Scientist: Which surface does this antibody Fv cover on its target, a TetR-type helix-turn-helix protein from Paraburkholderia?
Target: MKRTRKHALDTRAQILDAAERVFMQRGVSRASLSDVAEAAGVTRGAVYGHFRNKLAVFEALFEDASLPVDPFIATWSEWDDDPLGHLQRNLTFLLSQVLSAGSARRLYTIILSRCEPAVETEVFWHRIDESRRHAETQIDHALRAAIERNQLRPDLNTQRAAAVIHASLTGFFLRSLREPLPPAPEAEARWVVASVLRGFSFS
Starting binder: VH: QVQLVQSGAEVKKPGSSVKVSCKASGYIFTFLKLHWVRQAPGQGLEWIGWIYHDDGETEYNEKFKGKATITADESTNTAYMELSSLRSEDTAVYYCARFLSFLLSPYWGQGTLVTVSS VL: DIQMTQSPSTLSASVGDRVTITCRSSQSLSRRHGNNYLEWYQQKPGKAPKLLIYKAFFLESGVPARFSGSGSGTEFTLTISSLQPDDFATYYCFQKYDLPYTFGQGTKVEVK

The two are predicted to dock like this:
């Protein structure tokens, strides 16, 4: 009983690790559970024994990860005395995570680059858009707090600035998928975030 | 816009049954779980079970097996929960809900009060 | 079944107060890559529950930044950094780690 349950949990993890690779390579729409079974070295029956369908596999990948849907959702508690500095440090950390080899980069590659439009994935795009707007709202709030502390011009359109900041970071991430990983991802992220934020300091 | 709209309040006598409906409108997610949750007056929340709309596959909290029967009609995008052999302890607000997942923001029905009294 | 125990059961507070609610699970809610299958809900009288925090830490869309979640494994905390009039409600933790899914018993936050 206990050994059978541990074997089942090990098999579940094996299937999910294989699914991550298959989704990375083929995209979510073109991947099949047969592809996942082959990559995992298990039968199709074993995959269906654990997961009802392809969407259930994708749901489990997301649920296992300790990450939000959008990679650039800033957190609040870091902005007590220096909102702009805290925003800069937080966005640098978040960008560094996706510019580094690791589970965050793999997950967000699948979400942002491997989910092609289809009937079964239409809801993905609603969720992604909602999470993007939430991320922009958090940046907007930080920019407003920075204005209150005279760190930024009072006439800055913070909603538009937040959208540009978020789009710039997303763009750098997506571009990085076609290039070798930076040798110093934290330093690269720091430079990018500083450069983007500096653009709003003088205009 | 996604909504979950439940049937209206019910007053029932002990020993009878009741069937609560939950209709989804807006974007249809028939291949995703729909959950049922209850809340007795002044009490906390209890998970009852879930159903997939497309093939009717269900899972139940063991506490509610034999009490609750969850069904769905994919053609009308409506789920149902039937409570049998009602007792006064079954008096509660019953919610249908879609829980948070990558595919779906959470949505809750407005709740259906079922009152069991003689 | 996984038992979810909240403390306190009732909390009296004033606008502006920092409020902390604790949730303890009878077993770890952590799975393979460190995710904790723990959510926080807010409920006002006569209304359905509203999700605040998912995966123990992450704010749901549209939730004010004054809410935060922390903890891991078997101990979790919801914090409201500066209580607002809209925050007087009952709060529930909820585990989706294993069936049956279970809620904490609730914490009612009342006006002083």
């Amino acid at each position: 009983m206990k050994r059978t349950r541990k074997h089942a949990l090990d098999t579940r993890a094996q299937i999910l690790d294989a699914a991550e690779r298959v989704f990375m390579q083929r995209g979510v729409s073109r991947a099949s559970l047969s592809d996942v079974a082959e990559a995992a070295g298990v039968t199709r029956g074993a995959v269906y024994g654990h997961f009802r369908n392809k969407l259930a596999v994708f749901e489990a990948l997301f649920e296992d990860a300790s990450l939000p849907v959008d990679p650039f959702i800033a957190t609040w508690s870091e902005w007590d005395d220096d909102p702009l500095g805290h925003l800069q440090r937080n966005l640098t950390f978040l960008l560094s995570q996706v510019l580094s080899a690791g589970s965050a980069r793999r997950l967000y590659t699948i979400i942002l680059s491997r989910c092609e439009p289809a009937v079964e994935t239409e809801v993905f795009w609603h969720r992604i858009d909602e999470s993007r707007r939430h991320a922009e709202t958090q940046i907007d709030h930080a920019l407003r707090a920075a204005i209150e502390r005279n760190q930024l011009r009072p006439d800055l359109n913070t909603q538009r600035a937040a959208a540009v900041i978020h789009a710039s970071l997303t763009g750098f991430f997506l571009r990085s998928l076609r290039e070798p990983l930076p040798p110093a991802p934290e330093a690269e992220a720091r430079w990018v975030v500083a450069s983007v934020l500096r653009g709003f300091s003088f205009s | 816009q996604v909504q979950l709209v439940q049937s209206g309040a019910e007053v029932k006598k002990p020993g009878s049954s009741v069937k609560v409906s939950c209709k989804a409108s807006g974007y249809i997610f028939t291949f995703l779980k729909l959950h049922w949750v209850r809340q007795a007056p002044g009490q906390g929340l209890e998970w009852i079970g879930w159903i997939y709309h497309d093939d009717g596959e269900t899972e139940y909290n063991e506490k509610f097996k034999g009490k609750a029967t969850i069904t769905a009609d994919e053609s009308t995008n409506t789920a149902y929960m039937e409570l049998s052999s009602l007792r006064s302890e079954d008096t509660a607000v019953y919610y249908c809900a879609r829980f948070l997942s990558f595919l779906l923001s959470p949505y809750w029905g407005q709740g259906t009060l079922v009152t069991v009294s003689s | 079944d996984i038992q979810m125990t909240q403390s306190p059961s009732t909390l009296s507070a004033s606008v502006g107060d920092r409020v902390t609610i604790t949730c303890r699970s009878s077993q770890s809610l952590s799975r393979r890559h460190g995710n904790n299958y723990l959510e926080w809900y807010q409920q006002k009288p006569g209304k359905a529950p509203k999700l605040l925090i998912y995966k123990a830490f992450f704010l749901e869309s549209g939730v004010p930044a004054r809410f935060s979640g922390s903890g891991s494994g078997t101990e979790f905390t919801l914090t409201i950094s500066s209580l607002q009039p809209d925050d007087f409600a009952t709060y529930y933790c909820f585990q989706k780690y294993d069936l049956p899914y279970t809620f904490g018993q609730g914490t009612k936050v009342e006006v002083k």

Colleague: Mostly helices and an adjoining loop, including an acidic stretch at Glu59, Glu63 and Asp64 and a hydrophobic pocket around Phe62 and Phe124. Numbering is sequential along each chain, and residues without a VH or VL label are the target's. All structures and binding outcomes here are computed, not measured.

Scientist: Does VH Y52N/L104G with VL N35S/Y54M make a better binder?

Colleague: No, a far poorer one is predicted. VH Tyr52 rests against Arg52, VL Tyr54 against Pro68, and VL Asn35 hydrogen-bonds to the Glu63 backbone. The variant has no reliable pose, so the cause is unclear.

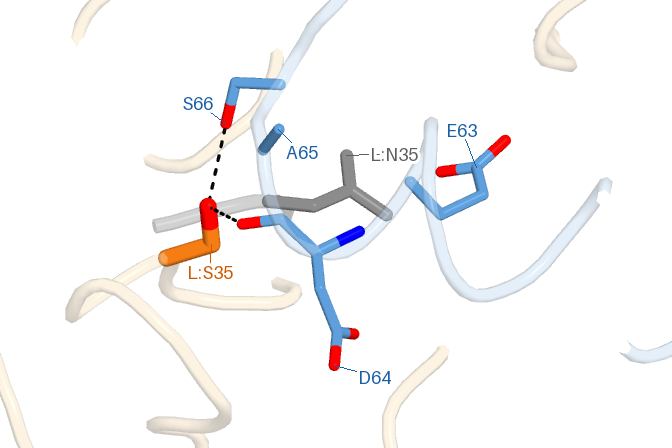
VL N35S beside Glu63 to Ser66, with the old side chain gray, the new one orange and target residues blue. Each close-up shows one of several predicted models, with close polar atoms joined by dashes; some don't hold up in repeat predictions, and the text doesn't count them.

Scientist: VH L100D/S101Y with VL F58I/L59Y: keep or toss?

Colleague: Toss; predicted binding worsens greatly, again without a dependable pose. The edits remove the VH Ser101 hydroxyl that bonds to Glu59 and the VL Phe58 ring along Ser66 to Pro68. VH Asp100 may also repel Glu63.

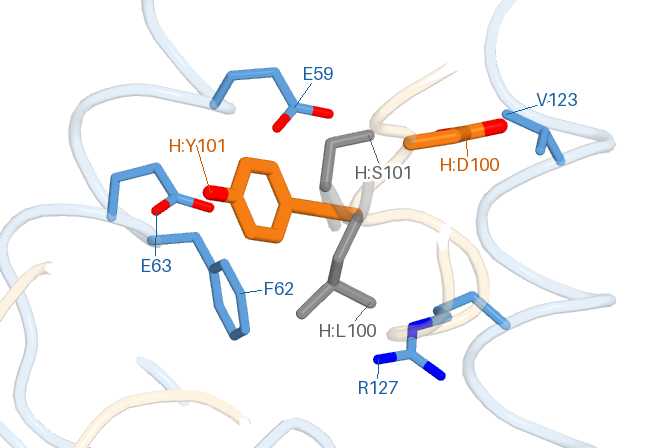
VH L100D/S101Y laid onto the baseline pose near Glu59, Glu63 and Arg127.

Scientist: True or false: VH F102Q boosts affinity.

Colleague: False; predicted affinity plunges, and the pose becomes uncertain. VH Phe102 sits among Phe58, Phe62, Val69, Ile111, Phe124 and Ile128. Polar glutamine is probably a poor substitute in such greasy surroundings.

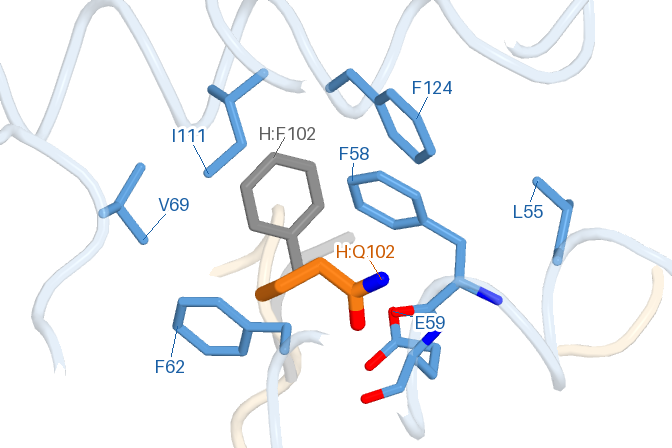
VH F102Q laid onto the baseline pose among Phe58, Phe62 and Phe124.

Scientist: Does VL H33R/N35A/Y97F/D98E strengthen binding?

Colleague: Yes, in the prediction, and this becomes the baseline. VL Arg33 keeps histidine's contact with Asp64 and adds salt bridges to Asp17 and Glu20. VL Ala35 loses the bond to Glu63, but it and VL Gly34 bond backbone to backbone with Asp64. The longer VL Glu98 pairs with Arg5, while VL Phe97 makes no lasting contact. Charge pairing plausibly helps, though no edit is isolated.

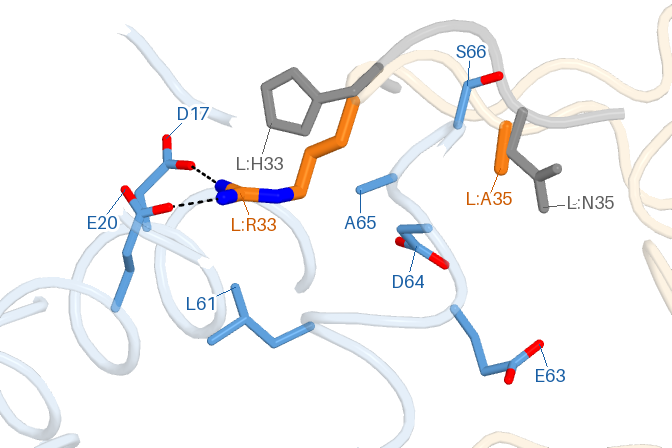
VL H33R/N35A near Asp17, Glu20 and Asp64.

Scientist: Does VL S61V weaken or tighten the grip?

Colleague: Neither; the modelled grip is essentially unchanged, so serine stays. Valine touches Glu130 as well as His134, to no evident benefit.

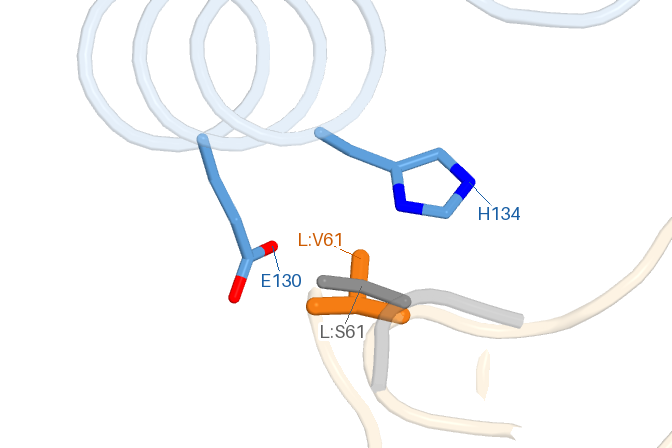
VL S61V beside Glu130 and His134.

Scientist: Is VH Y52D/S101F/L104F with VL F57I better than the baseline?

Colleague: No, it is predicted to be far poorer. VH Asp52 gains a salt bridge to Arg52, but VH Glu57 loses its own. VH Phe101 trades a hydrogen bond to Glu59 for contact with Glu63, perhaps burying charge unfavorably. VH Phe104 reaches Val123, and VL Ile57 remains peripheral.

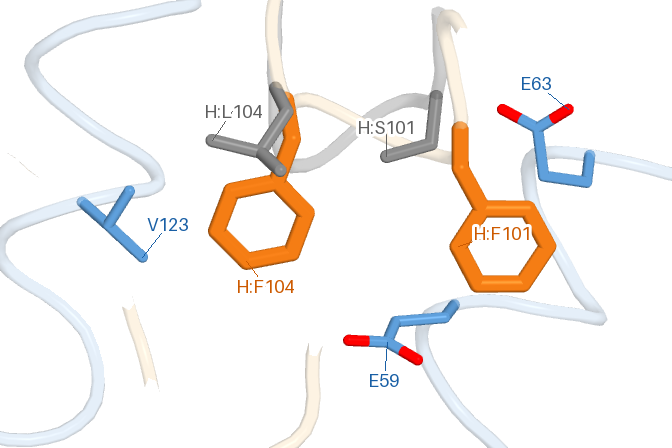
VH S101F/L104F near Glu59, Glu63 and Val123.

Scientist: Keep or toss VH L103F?

Colleague: Keep; computed binding improves, giving a new baseline. Leucine touches Glu59 and Phe124, and phenylalanine adds Phe58, Phe62 and Ile111. The larger ring probably fills the hydrophobic pocket better.

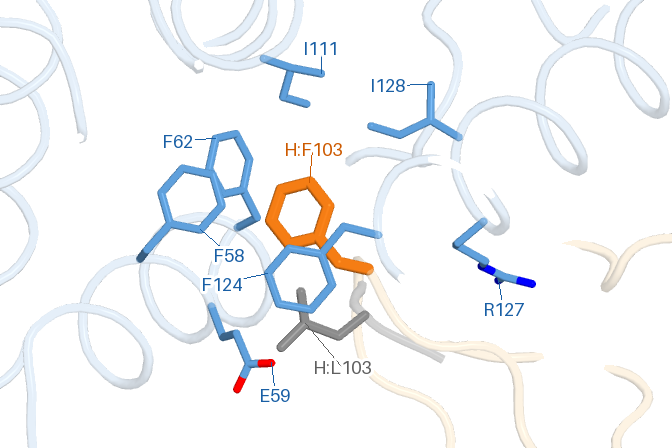
VH L103F among Phe58, Phe62, Ile111 and Phe124.

Scientist: True or false: VH F31Y raises affinity.

Colleague: False; expected affinity stays level, and phenylalanine remains. Tyrosine holds on to Leu55 but loses Glu120, and its hydroxyl finds no steady target partner.

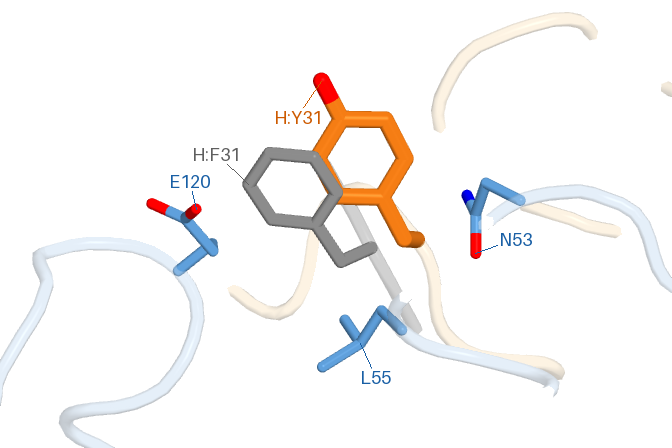
VH F31Y near Leu55 and Glu120.

Scientist: Does VH Y52G strengthen binding?

Colleague: No, predicted binding weakens, so tyrosine stays. Its ring lies against Arg52, a favorable pairing of aromatic and positive groups that glycine cannot offer.

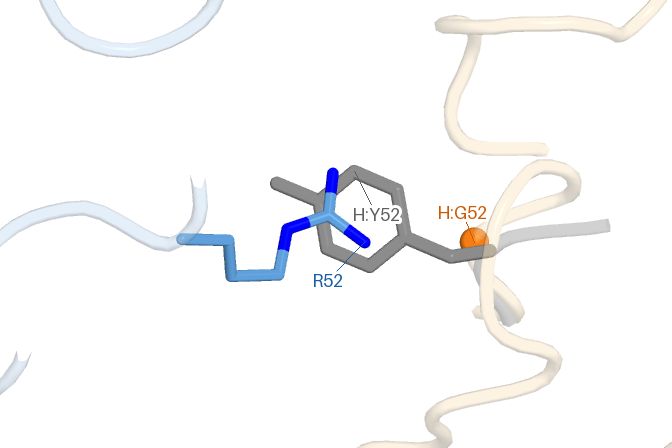
VH Y52G beside the target's Arg52.

Scientist: How does VH E57Y/S101I with VL Y37L/K55Y affect the grip?

Colleague: It weakens it greatly in the model. VH Glu57 and VH Asp54 no longer form salt bridges with Arg52, and VH Ile101 presses against Glu59. VL Leu37 cannot hydrogen-bond to Asp64, and VL Tyr55 loses lysine's bonds to the Phe62, Ala65 and Leu67 backbone. Replacing so many polar links with mere contact is the likely cost.

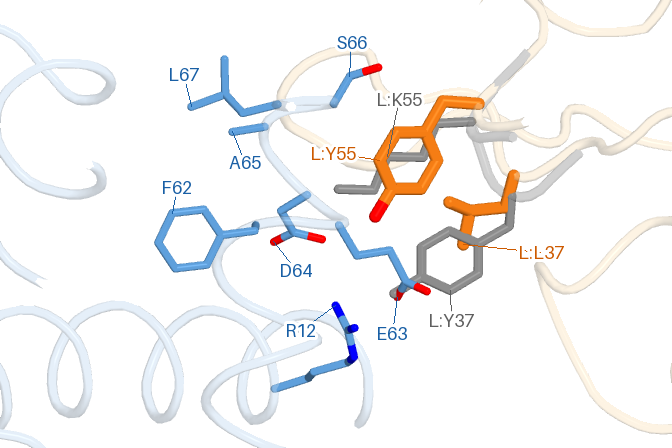
VL Y37L/K55Y along Phe62 to Leu67.

Scientist: Is VH L32Y/S105P a better binder?

Colleague: Yes, by prediction, and both edits carry forward. Where leucine had no stable contact, VH Tyr32 hydrogen-bonds to His126 and Glu130 and leans on Arg127. VH Pro105 gives up serine's bond to Glu130 and meets His134. The pose shifts too, moving VH Phe31 from Leu55 toward His126 and VH Phe102 off Ile111, so the credit cannot be divided.

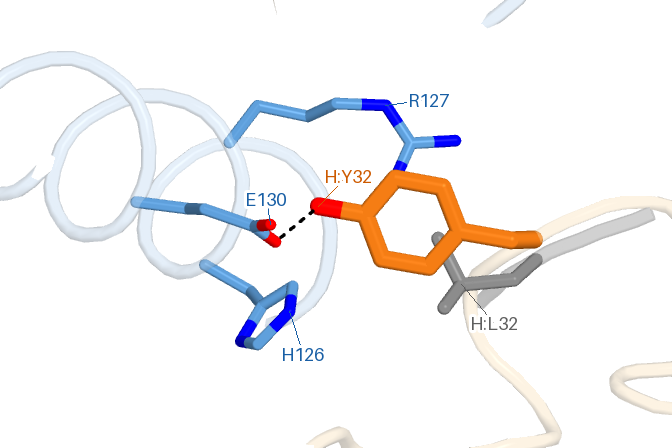
VH L32Y near His126, Arg127 and Glu130, with the old binder laid onto the new pose.

Scientist: VH S101P with VL A35M: keep or toss?

Colleague: Toss; modelled binding is far worse. VL Met35 touches Ser66 but loses alanine's backbone bond to Asp64. VH Pro101 only grazes the target, yet may distort its loop, since VH Phe102 loses a backbone bond to Glu63.

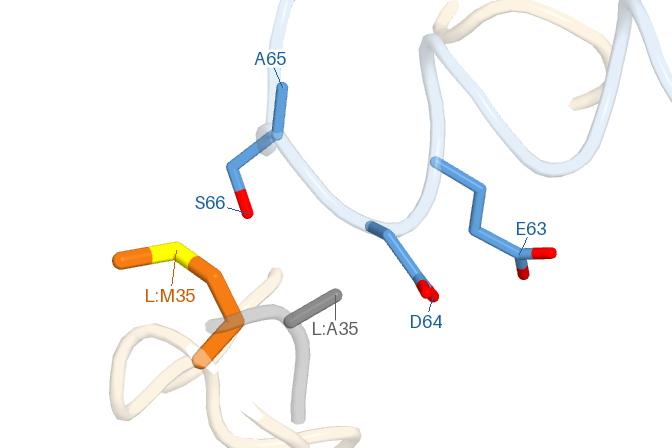
VL A35M beside Glu63 to Ser66.

Scientist: True or false: VH Y32G with VL K55S boosts affinity.

Colleague: False; predicted affinity falls steeply and the binder sits differently. VH Gly32 loses tyrosine's bonds to His126 and Glu130, and VL Ser55 loses lysine's salt bridge and backbone bond to Glu63. Either loss could matter.

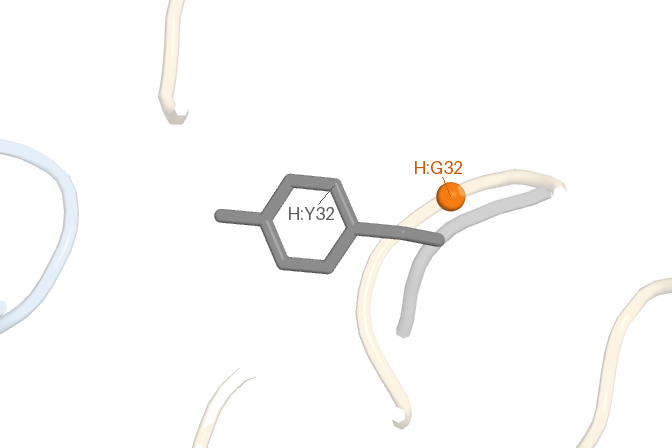
VH Y32G, with the old binder laid onto the new pose.

Scientist: Does VH D55Q/S101Y/L104H with VL R31D strengthen binding?

Colleague: No, computed binding gets much weaker, although all three new VH residues gain hydrogen bonds, to partners including Asn53, Glu59 and Arg127. VL Asp31 turns arginine's salt bridge with Asp64 into a meeting of like charges, and VL Arg33 lets go of Glu20. Those losses may outweigh the gains.

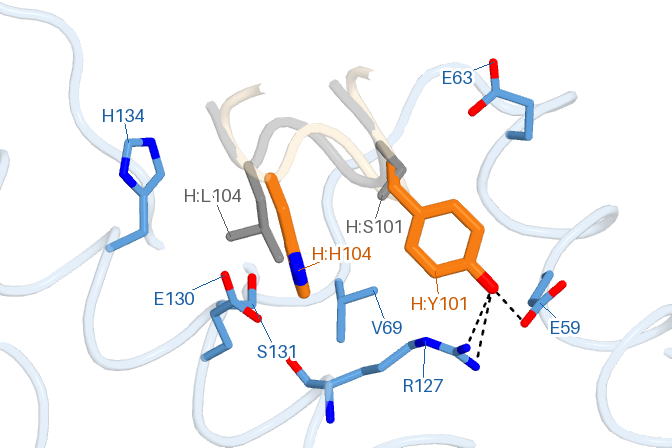
VH S101Y/L104H near Glu59, Arg127 and Glu130.

Scientist: Does VL A35V/K55L loosen or tighten the grip?

Colleague: It is predicted to loosen it greatly. VL Val35 still touches Asp64, but without the backbone bond. VL Leu55 rests on Ser66 and has no charge to pair with Glu63, which VH Phe102 also releases.

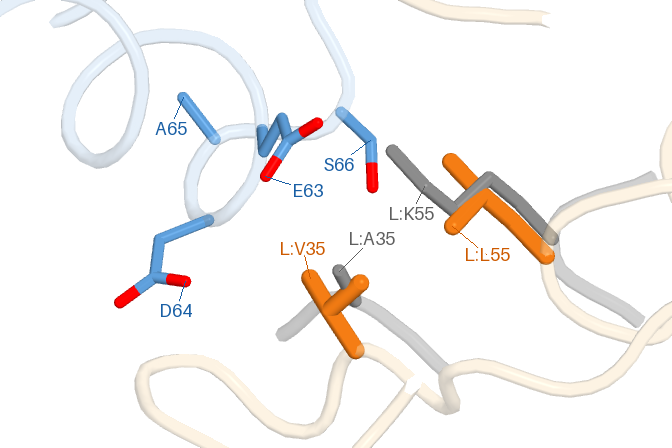
VL A35V/K55L along Glu63 to Ser66.

Scientist: Is VL S61T a better binder than the baseline?

Colleague: No, they are predicted to be on par, so serine stays. In this pose it hydrogen-bonds to Trp76 and Gln138. Threonine keeps the Gln138 bond and simply rests against Trp76, apparently an even trade.

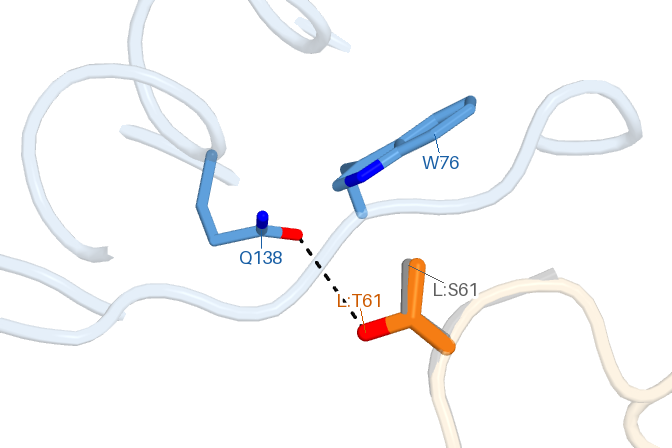
VL S61T beside Trp76 and Gln138.

Scientist: Which design is best overall?

Colleague: The one with VH L32Y/L103F/S105P and VL H33R/N35A/Y97F/D98E, predicted to bind far better than the start, with a confidently modelled interface.
Final binder: VH: QVQLVQSGAEVKKPGSSVKVSCKASGYIFTFYKLHWVRQAPGQGLEWIGWIYHDDGETEYNEKFKGKATITADESTNTAYMELSSLRSEDTAVYYCARFLSFFLPPYWGQGTLVTVSS VL: DIQMTQSPSTLSASVGDRVTITCRSSQSLSRRRGANYLEWYQQKPGKAPKLLIYKAFFLESGVPARFSGSGSGTEFTLTISSLQPDDFATYYCFQKFELPYTFGQGTKVEVK

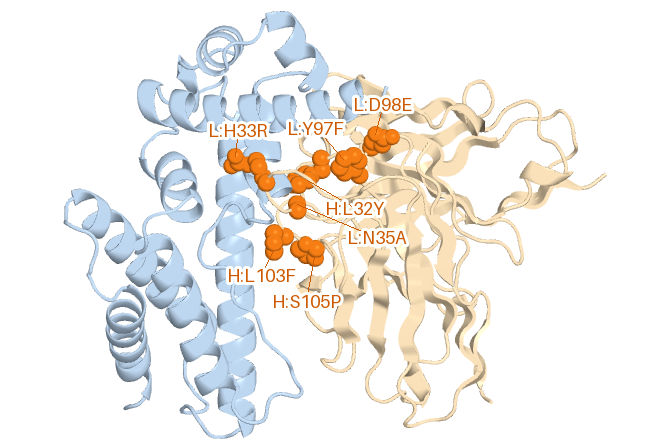
The final complex, with the target pale blue, the binder pale orange and changed side chains as orange spheres.

Scientist: What does this target want from a binder?

Colleague: The predictions favor aromatics at VH 102 and 103, each supported by a single-edit trial, though both rings end up with different neighbors. VH Phe102 finally meets Glu59, Glu63, Val69 and Arg127, and VH Phe103 lies along Ser66 to Pro68. Tyrosine is also preferred to glycine at VH 52, at least before the pose shifts.

Combined edits suggest the rest. The acidic surface suits positive side chains: VL Arg31 for Asp64, VL Arg33 for Asp17 and Glu20, and VL Lys55 for Glu63. VL Glu98 and VH Glu57 complement Arg5 and Arg52. Tyrosines at VH 32 and VL 37 supply hydrogen bonds, VH Pro105 meets His134, and a small VL Ala35 lets the backbone bond to Asp64.

The predictions argue against making VH 102 polar and, less directly, against an acid at VL 31, removing VL Lys55, enlarging VL Ala35, or putting bulk or proline at VH 101.